Interviewer: The target is the protein-export protein SecB from a Rhodospirillaceae bacterium.

Target sequence: MADTTQEGIDGEAKEDQTLLSTPPIDITHQYIKDLSFENPQSPQFIVEADATPQISIQVNANAAPLGDRRFEVILFLIARAEHEGQAVFIAELQYGAHVIVGDVEDEVVQPLLFIETPRLLFPFARQILSNVVREGGFPPLLMAPVDFLDMYAQGISVAQDEDENKQIDGC

Starting nanobody, numbered sequentially along its chain: QVQLQESGGGLVQAGGSLRLSCAASGSINSSNPIGWYRQAPGKQREFVAISFLEYTSLAGSVKGRFTISRDNAKNTVYLQMNSLEPEDTAVYYCNVQYNNTQYWGQGTQVTVSA

Computed backbone of the complex, before any changes:
């Protein structure tokens, strides 16, 4: 971070390090803030093979300031399985992180919290959710990578449709 | 505080190429998400390409044909458009996220004739 660490790297040199070569966030802690799993059709659905439920995934992120350039970022993952209009399982995860934003201008804090941080957290959260579904008696949930930059970019397109809503996060 | 100026639009035949440029004023670096959007007449504006840090993302309709790149020394972002189709005809806008605010350029017209 601060200007001295990377491009002149091996120099021990006194070479300046720029923000361009070091990610300006530090995720110091990661944790499950909340995790739930419901299996309302056990044991029937588990025992009676044959039906493949329809899986839907919801992904979202929030950030809360903690002062001194520190934030809590929460990645929300919800997996719902349905068959013929009935819930087969519901898995919900709030995966949290304590994040310190480095020496950057305040202008870039939001994209670091809503694009970069969730991108870094997602592989861990995905594995937790996959394991919970497996422990529920189902095949492990395999989630494709989520492109948080794409989600951000698509949100800008949706806001255009409303013209007056520059803060729409309802991707 | 941030001003964006697009250039490079024009008329081109199908199968051709164009390169759009977006020059940004102010202190913009790779931590500012900057990208391209387009709006055809009578249609909603749609995402085309975006760059953030070392990552890029492209809309599905342009993957494999368009590329976004960034020259931080010139404070400029480029959209290379290859294998253009008439459906790519639109006004192309540059956008940057700066201090929780979206800034838009004035747009540059791209017209692809059959």
């Amino acid at each position: 971070m601060a200007d001295t660490t990377q491009e002149g790297i091996d120099g021990e040199a006194k070479e300046d390090q720029t923000l361009l070569s070091t990610p300006p966030i530090d995720i110091t802690h990661q944790y499950i803030k909340d995790l739930s799993f419901e299996n309302p059709q056990s044991p029937q659905f588990i025992v009676e093979a044959d039906a493949t439920p329809q899986i839907s995934i919801q992904v979202n992120a929030n950030a809360a300031p903690l002062g001194d350039r520190r934030f809590e970022v929460i990645l929300f993952l919800i997996a719902r399985a349905e068959h013929e209009g009935q819930a087969v399982f519901i898995a919900e995860l709030q995966y949290g992180a304590h994040v310190i934003v480095g020496d950057v201008e305040d202008e870039v804090v939001q994209p670091l919290l809503f694009i970069e941080t969730p991108r870094l957290l997602f592989p861990f959260a995905r594995q937790i959710l996959s394991n919970v579904v497996r422990e529920g008696g189902f095949p492990p949930l395999l989630m494709a990578p989520v492109d948080f930059l794409d989600m951000y970019a698509q949100g800008i397109s949706v806001a255009q449709d409303e013209d007056e809503n520059k803060q729409i996060d309802g991707c | 505080q941030v001003q964006l100026q697009e250039s490079g639009g024009g008329l081109v035949q199908a199968g051709g190429s164009l390169r759009l440029s977006c020059a940004a004023s102010g202190s913009i670096n790779s931590s500012n998400p900057i990208g391209w959007y387009r709006q055809a007449p009578g249609k909603q504006r749609e995402f085309v390409a975006i760059s953030f840090l070392e990552y890029t993302s492209l809309a599905g309709s342009v993957k494999g044909r368009f590329t976004i790149s960034r020259d931080n020394a010139k404070n400029t972002v480029y959209l290379q458009m290859n294998s253009l189709e008439p459906e790519d005809t639109a006004v192309y806008y540059c956008n940057v996220q700066y201090n929780n605010t979206q800034y838009w350029g004035q747009g540059t017209q791209v017209t692809v004739s059959a």

Designer: Every structure and outcome here is a computed prediction, with nothing measured at the bench.

Interviewer: What does the swap F52Y in the binder's CDR2 do?

Designer: Predicted affinity stays about level, so F52 remains. Either ring lies against the target's hydrophobic P111, I115 and L149. Tyrosine adds a hydrogen bond to target E116, while binder Q97 loses touch with P111, and there is no net gain.

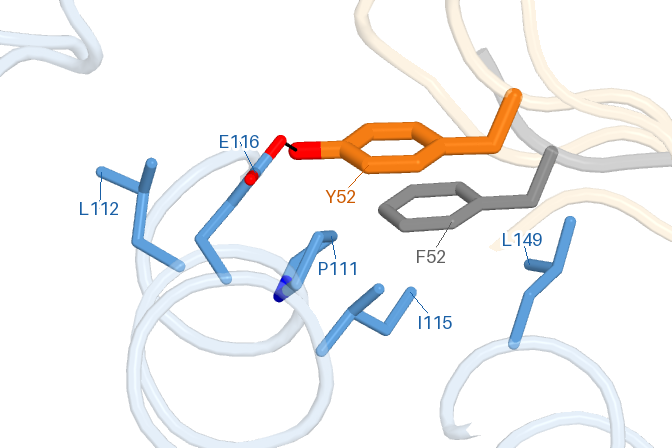
F52Y near target P111, I115, E116 and L149, with the old side chain gray, the new one orange and target residues blue. In every panel, a dashed line is a polar contact in that particular model; the text goes by what most predictions agree on, which may be fewer bonds.

Interviewer: What about S31M, in CDR1?

Designer: Predicted affinity rises, and this becomes the working design. Serine touches only V108 on the target, whereas methionine also reaches P24 and V104. A longer, greasy side chain probably covers this nonpolar patch better. Elsewhere, binder L53 meets target P23, and binder Y55 gains a hydrogen bond to E116.

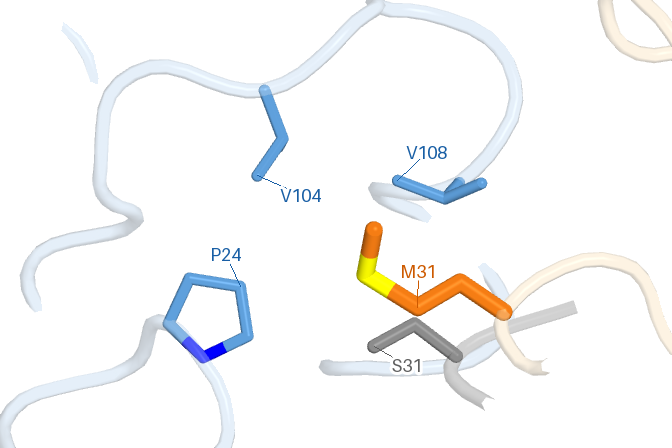
S31M with target P24, V104 and V108.

Interviewer: And Y55R in CDR2 together with Q97W in CDR3?

Designer: The pair raises predicted affinity, and both join the working design. Binder Y55 hydrogen-bonds to target E116 and R119; arginine makes a salt bridge with E116, though it sits near the like charge of R119. Tryptophan gives up glutamine's hydrogen bond to target Y152, keeps the P111 contact, and adds contact with Q110 and a hydrogen bond to the E107 backbone. Since the swaps come together, neither can take the credit alone.

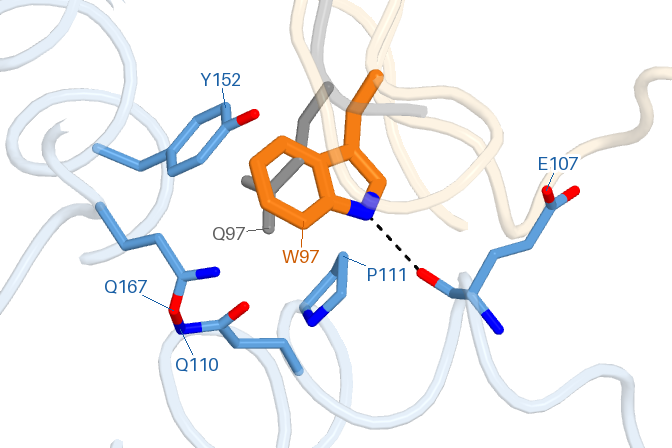
Q97W with target E107, Q110, P111 and Y152.

Interviewer: How does N32Y, in CDR1, fare?

Designer: Predicted affinity goes up, so Y32 is carried forward. Asparagine's hydrogen bond to target E107 gives way to a ring resting against V108. The pose also shifts: binder W97 meets target Y152 as binder P33 and I50 leave it, and binder N99 gains a hydrogen bond to the D106 backbone. The benefit may come from covering the valine, from the new seating, or both.

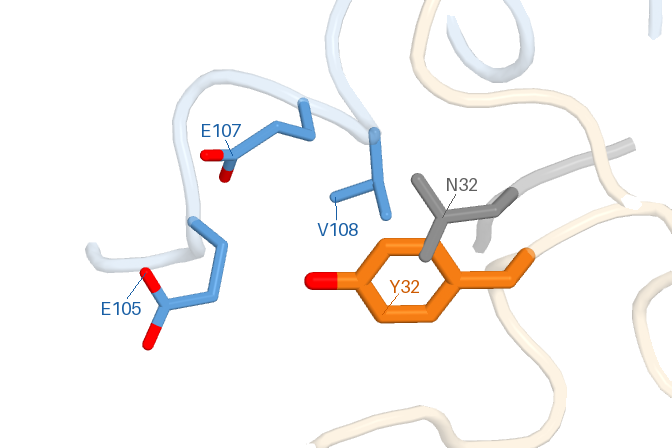
N32Y with target E105, E107 and V108.

Interviewer: What happens with F52L in CDR2?

Designer: Predicted affinity falls sharply, and the working design keeps F52. Phenylalanine now spans target P111, L112, I115 and L149, but leucine reaches only I115 and L149. Binder N99 also loses hydrogen bonds to the backbone of D106, E107 and V109. Since tyrosine is tolerated here, the site seems to need the breadth of an aromatic ring.

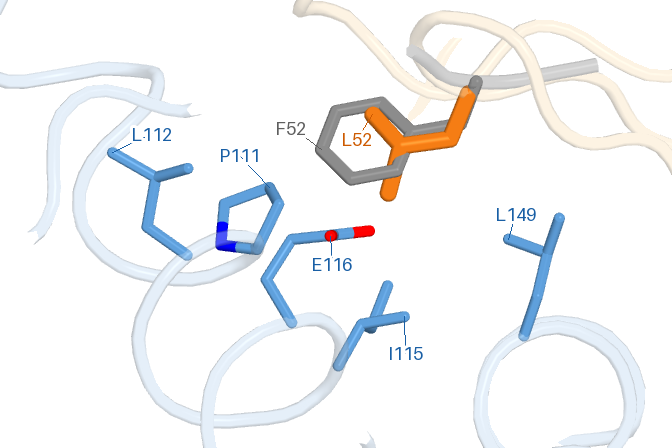
F52L with target P111, L112, I115 and L149.

Interviewer: And Y98H, in CDR3?

Designer: There is little change in predicted affinity, so Y98 stays. Histidine lies against target E107 just as tyrosine does, which suggests that the smaller ring is enough for this contact.

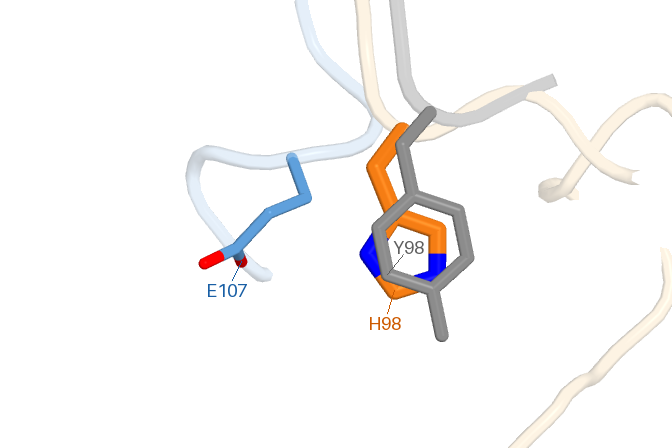
Y98H beside target E107.

Interviewer: What does M31L do in CDR1?

Designer: Predicted affinity holds steady, and M31 is retained. Leucine covers the same target residues, P24, V104 and V108, so the patch appears to want hydrophobic bulk more than methionine in particular. Binder Y32 picks up a hydrogen bond to E107, without evident benefit.

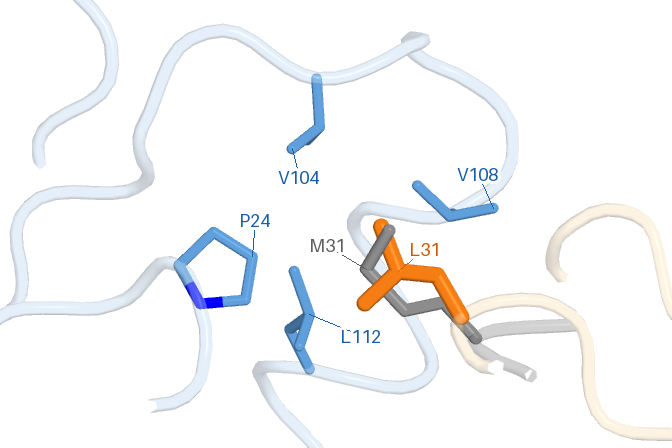
M31L with target P24, V104, V108 and L112.

Interviewer: How about S57R, in CDR2?

Designer: It leaves predicted affinity about where it is, and S57 stays. Serine hydrogen-bonds to target D147 and touches L149 and D150. Arginine forms a salt bridge with D147 and keeps the L149 contact. However, the pose shifts, and binder N99 loses hydrogen bonds to the backbone of D106, V109 and Q110, so gains and losses may cancel.

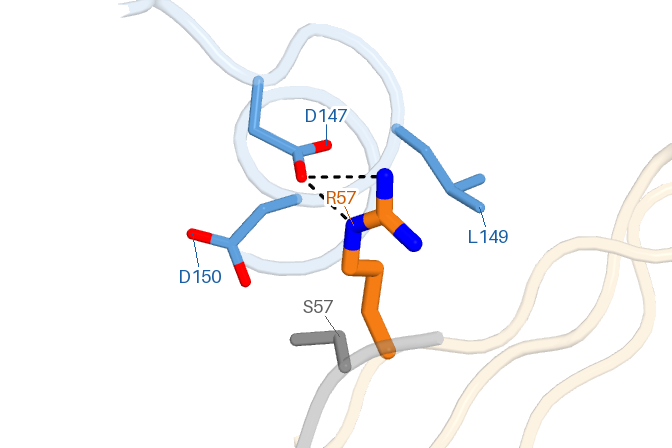
S57R with target D147, L149 and D150.

Interviewer: What comes of L58A, also in CDR2?

Designer: Predicted affinity hardly moves, and the working design keeps L58. Both leucine and alanine only graze target D150, so trimming this side chain probably removes little from the interface.

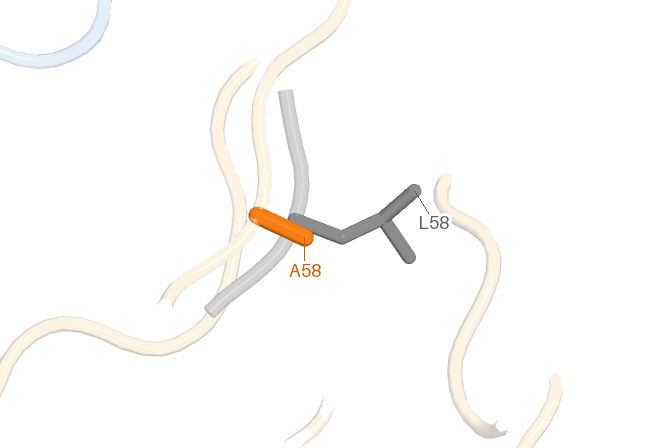
L58A, with no target residue close enough to be drawn.

Interviewer: And Y32R, in CDR1?

Designer: Predicted affinity falls, so Y32 stays. Arginine still touches target V108 and adds a salt bridge with E105, so the contacts alone don't explain the drop. Perhaps a flat ring covers the valine better, and an exposed charge pair repays little of the cost of shedding water. Tyrosine is favored over both asparagine and arginine here, although each of those finds an acidic partner.

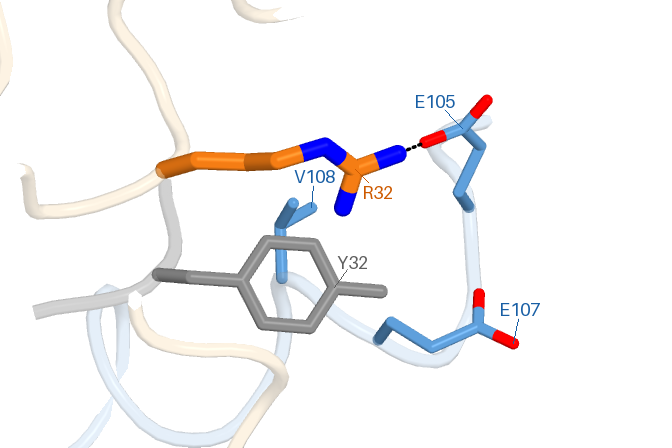
Y32R with target E105, E107 and V108.

Interviewer: What does N100V do in CDR3?

Designer: The design has about the same predicted affinity, and N100 remains. Asparagine just brushes target Q110 and Y152. Valine makes fuller contact with Q110, and binder Y32 meets E107, but touching these polar side chains seems to add little.

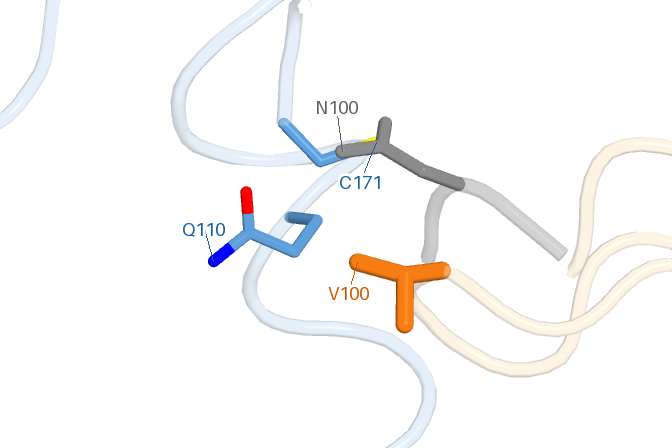
N100V near target Q110 and C171, with the old binder laid onto the new pose.

Interviewer: What about W97F and Y98I together, both in CDR3?

Designer: Predicted affinity is essentially unchanged, and neither swap is kept. Tryptophan lies against target Y152 and A153, while phenylalanine retains only Y152. Isoleucine takes over tyrosine's contact with E107. Binder Y32 gains a hydrogen bond to E107, and binder N99 loses those to the backbone of D106, V109 and Q110. Both positions look tolerant, though one swap could be masking the other.

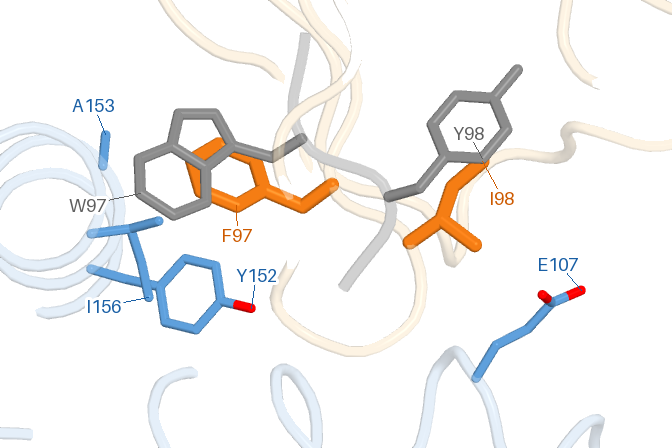
W97F and Y98I with target E107, Y152, A153 and I156.

Interviewer: How does S57Y, in CDR2, turn out?

Designer: Predicted affinity falls steeply, and S57 stays. The complex can't be modelled with confidence, so there are no reliable new contacts to compare. A rigid ring may not fit where serine sits against target D147, L149 and D150, whereas the long but flexible arginine can bend. That remains a guess.

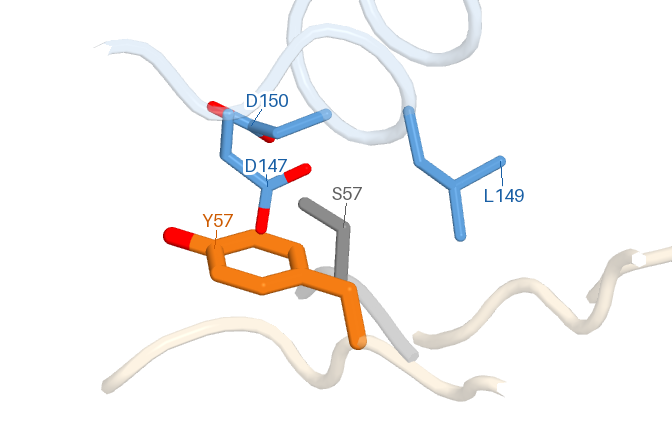
S57Y with target D147, L149 and D150.

Interviewer: And N100Q, in CDR3?

Designer: Predicted affinity neither rises nor falls appreciably, so N100 is kept. The longer amide rests against target Q110, which asparagine only skims, while binder L53 loses contact with P23. As with valine, closer contact with Q110 brings no advantage.

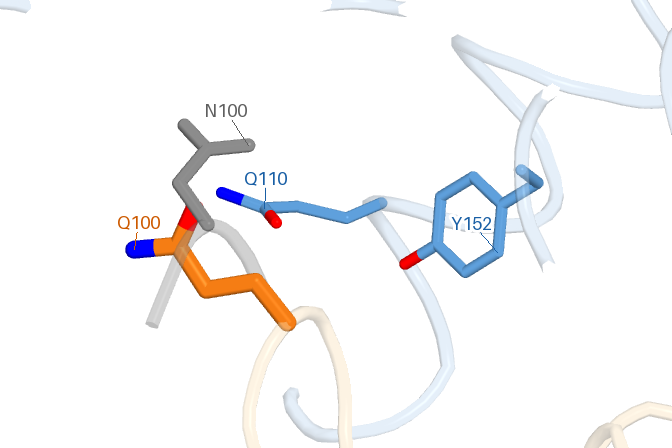
N100Q with target Q110 and Y152.

Interviewer: What happens with S57G, in CDR2?

Designer: There is a large fall in predicted affinity, and the working design keeps S57. Glycine loses the hydrogen bond to target D147 and scarcely reaches L149 and D150. The pose shifts, and binder N99 loses hydrogen bonds to the backbone of D106, E107 and V109. Taken with arginine and tyrosine, this suggests that the position needs a polar partner for D147 that is small or flexible. Glycine may also loosen the loop.

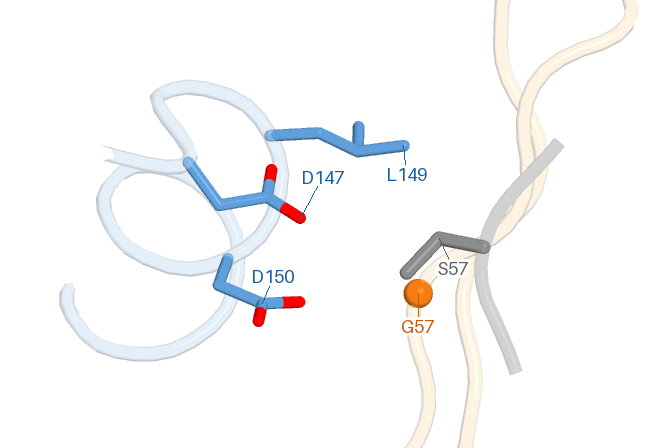
S57G with target D147, L149 and D150.

Interviewer: Which design comes out best overall?

Designer: The one carrying S31M, N32Y, Y55R and Q97W. Its predicted affinity is far above that of the start, and its interface is modelled confidently.

Its sequence is: QVQLQESGGGLVQAGGSLRLSCAASGSINSMYPIGWYRQAPGKQREFVAISFLERTSLAGSVKGRFTISRDNAKNTVYLQMNSLEPEDTAVYYCNVWYNNTQYWGQGTQVTVSA

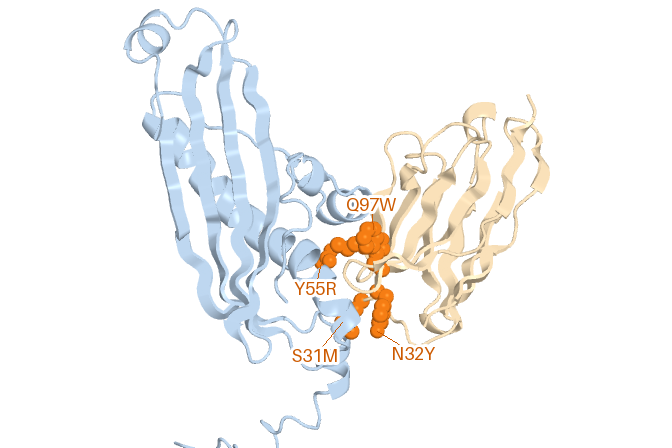
The whole final complex, with the target pale blue, the binder pale orange and the side chains that differ from the start as orange spheres.

Interviewer: What does this target want from a binder?

Designer: The predictions favor covering its nonpolar patches. That means an aromatic ring at binder position 52 over target P111, L112, I115 and L149, methionine or leucine at 31 against P24, V104 and V108, and tyrosine at 32 beside V108. At 57 they favor a partner for target D147, with serine sufficient and arginine tolerated. R55, bridging to target E116, and W97, against Y152 and A153, are favored as a pair.

Binder N99 hydrogen-bonds along the target backbone from D106 to Q110, and binder Y37, F47 and I50 gather around target A153, but no swap tests their importance. Binder positions 58, 98 and 100 accept the alternatives tried.

The predictions argue against leucine at 52, glycine or tyrosine at 57, and arginine at 32. Although the site is rich in acidic residues, an added salt bridge or hydrogen bond does not reliably raise predicted affinity.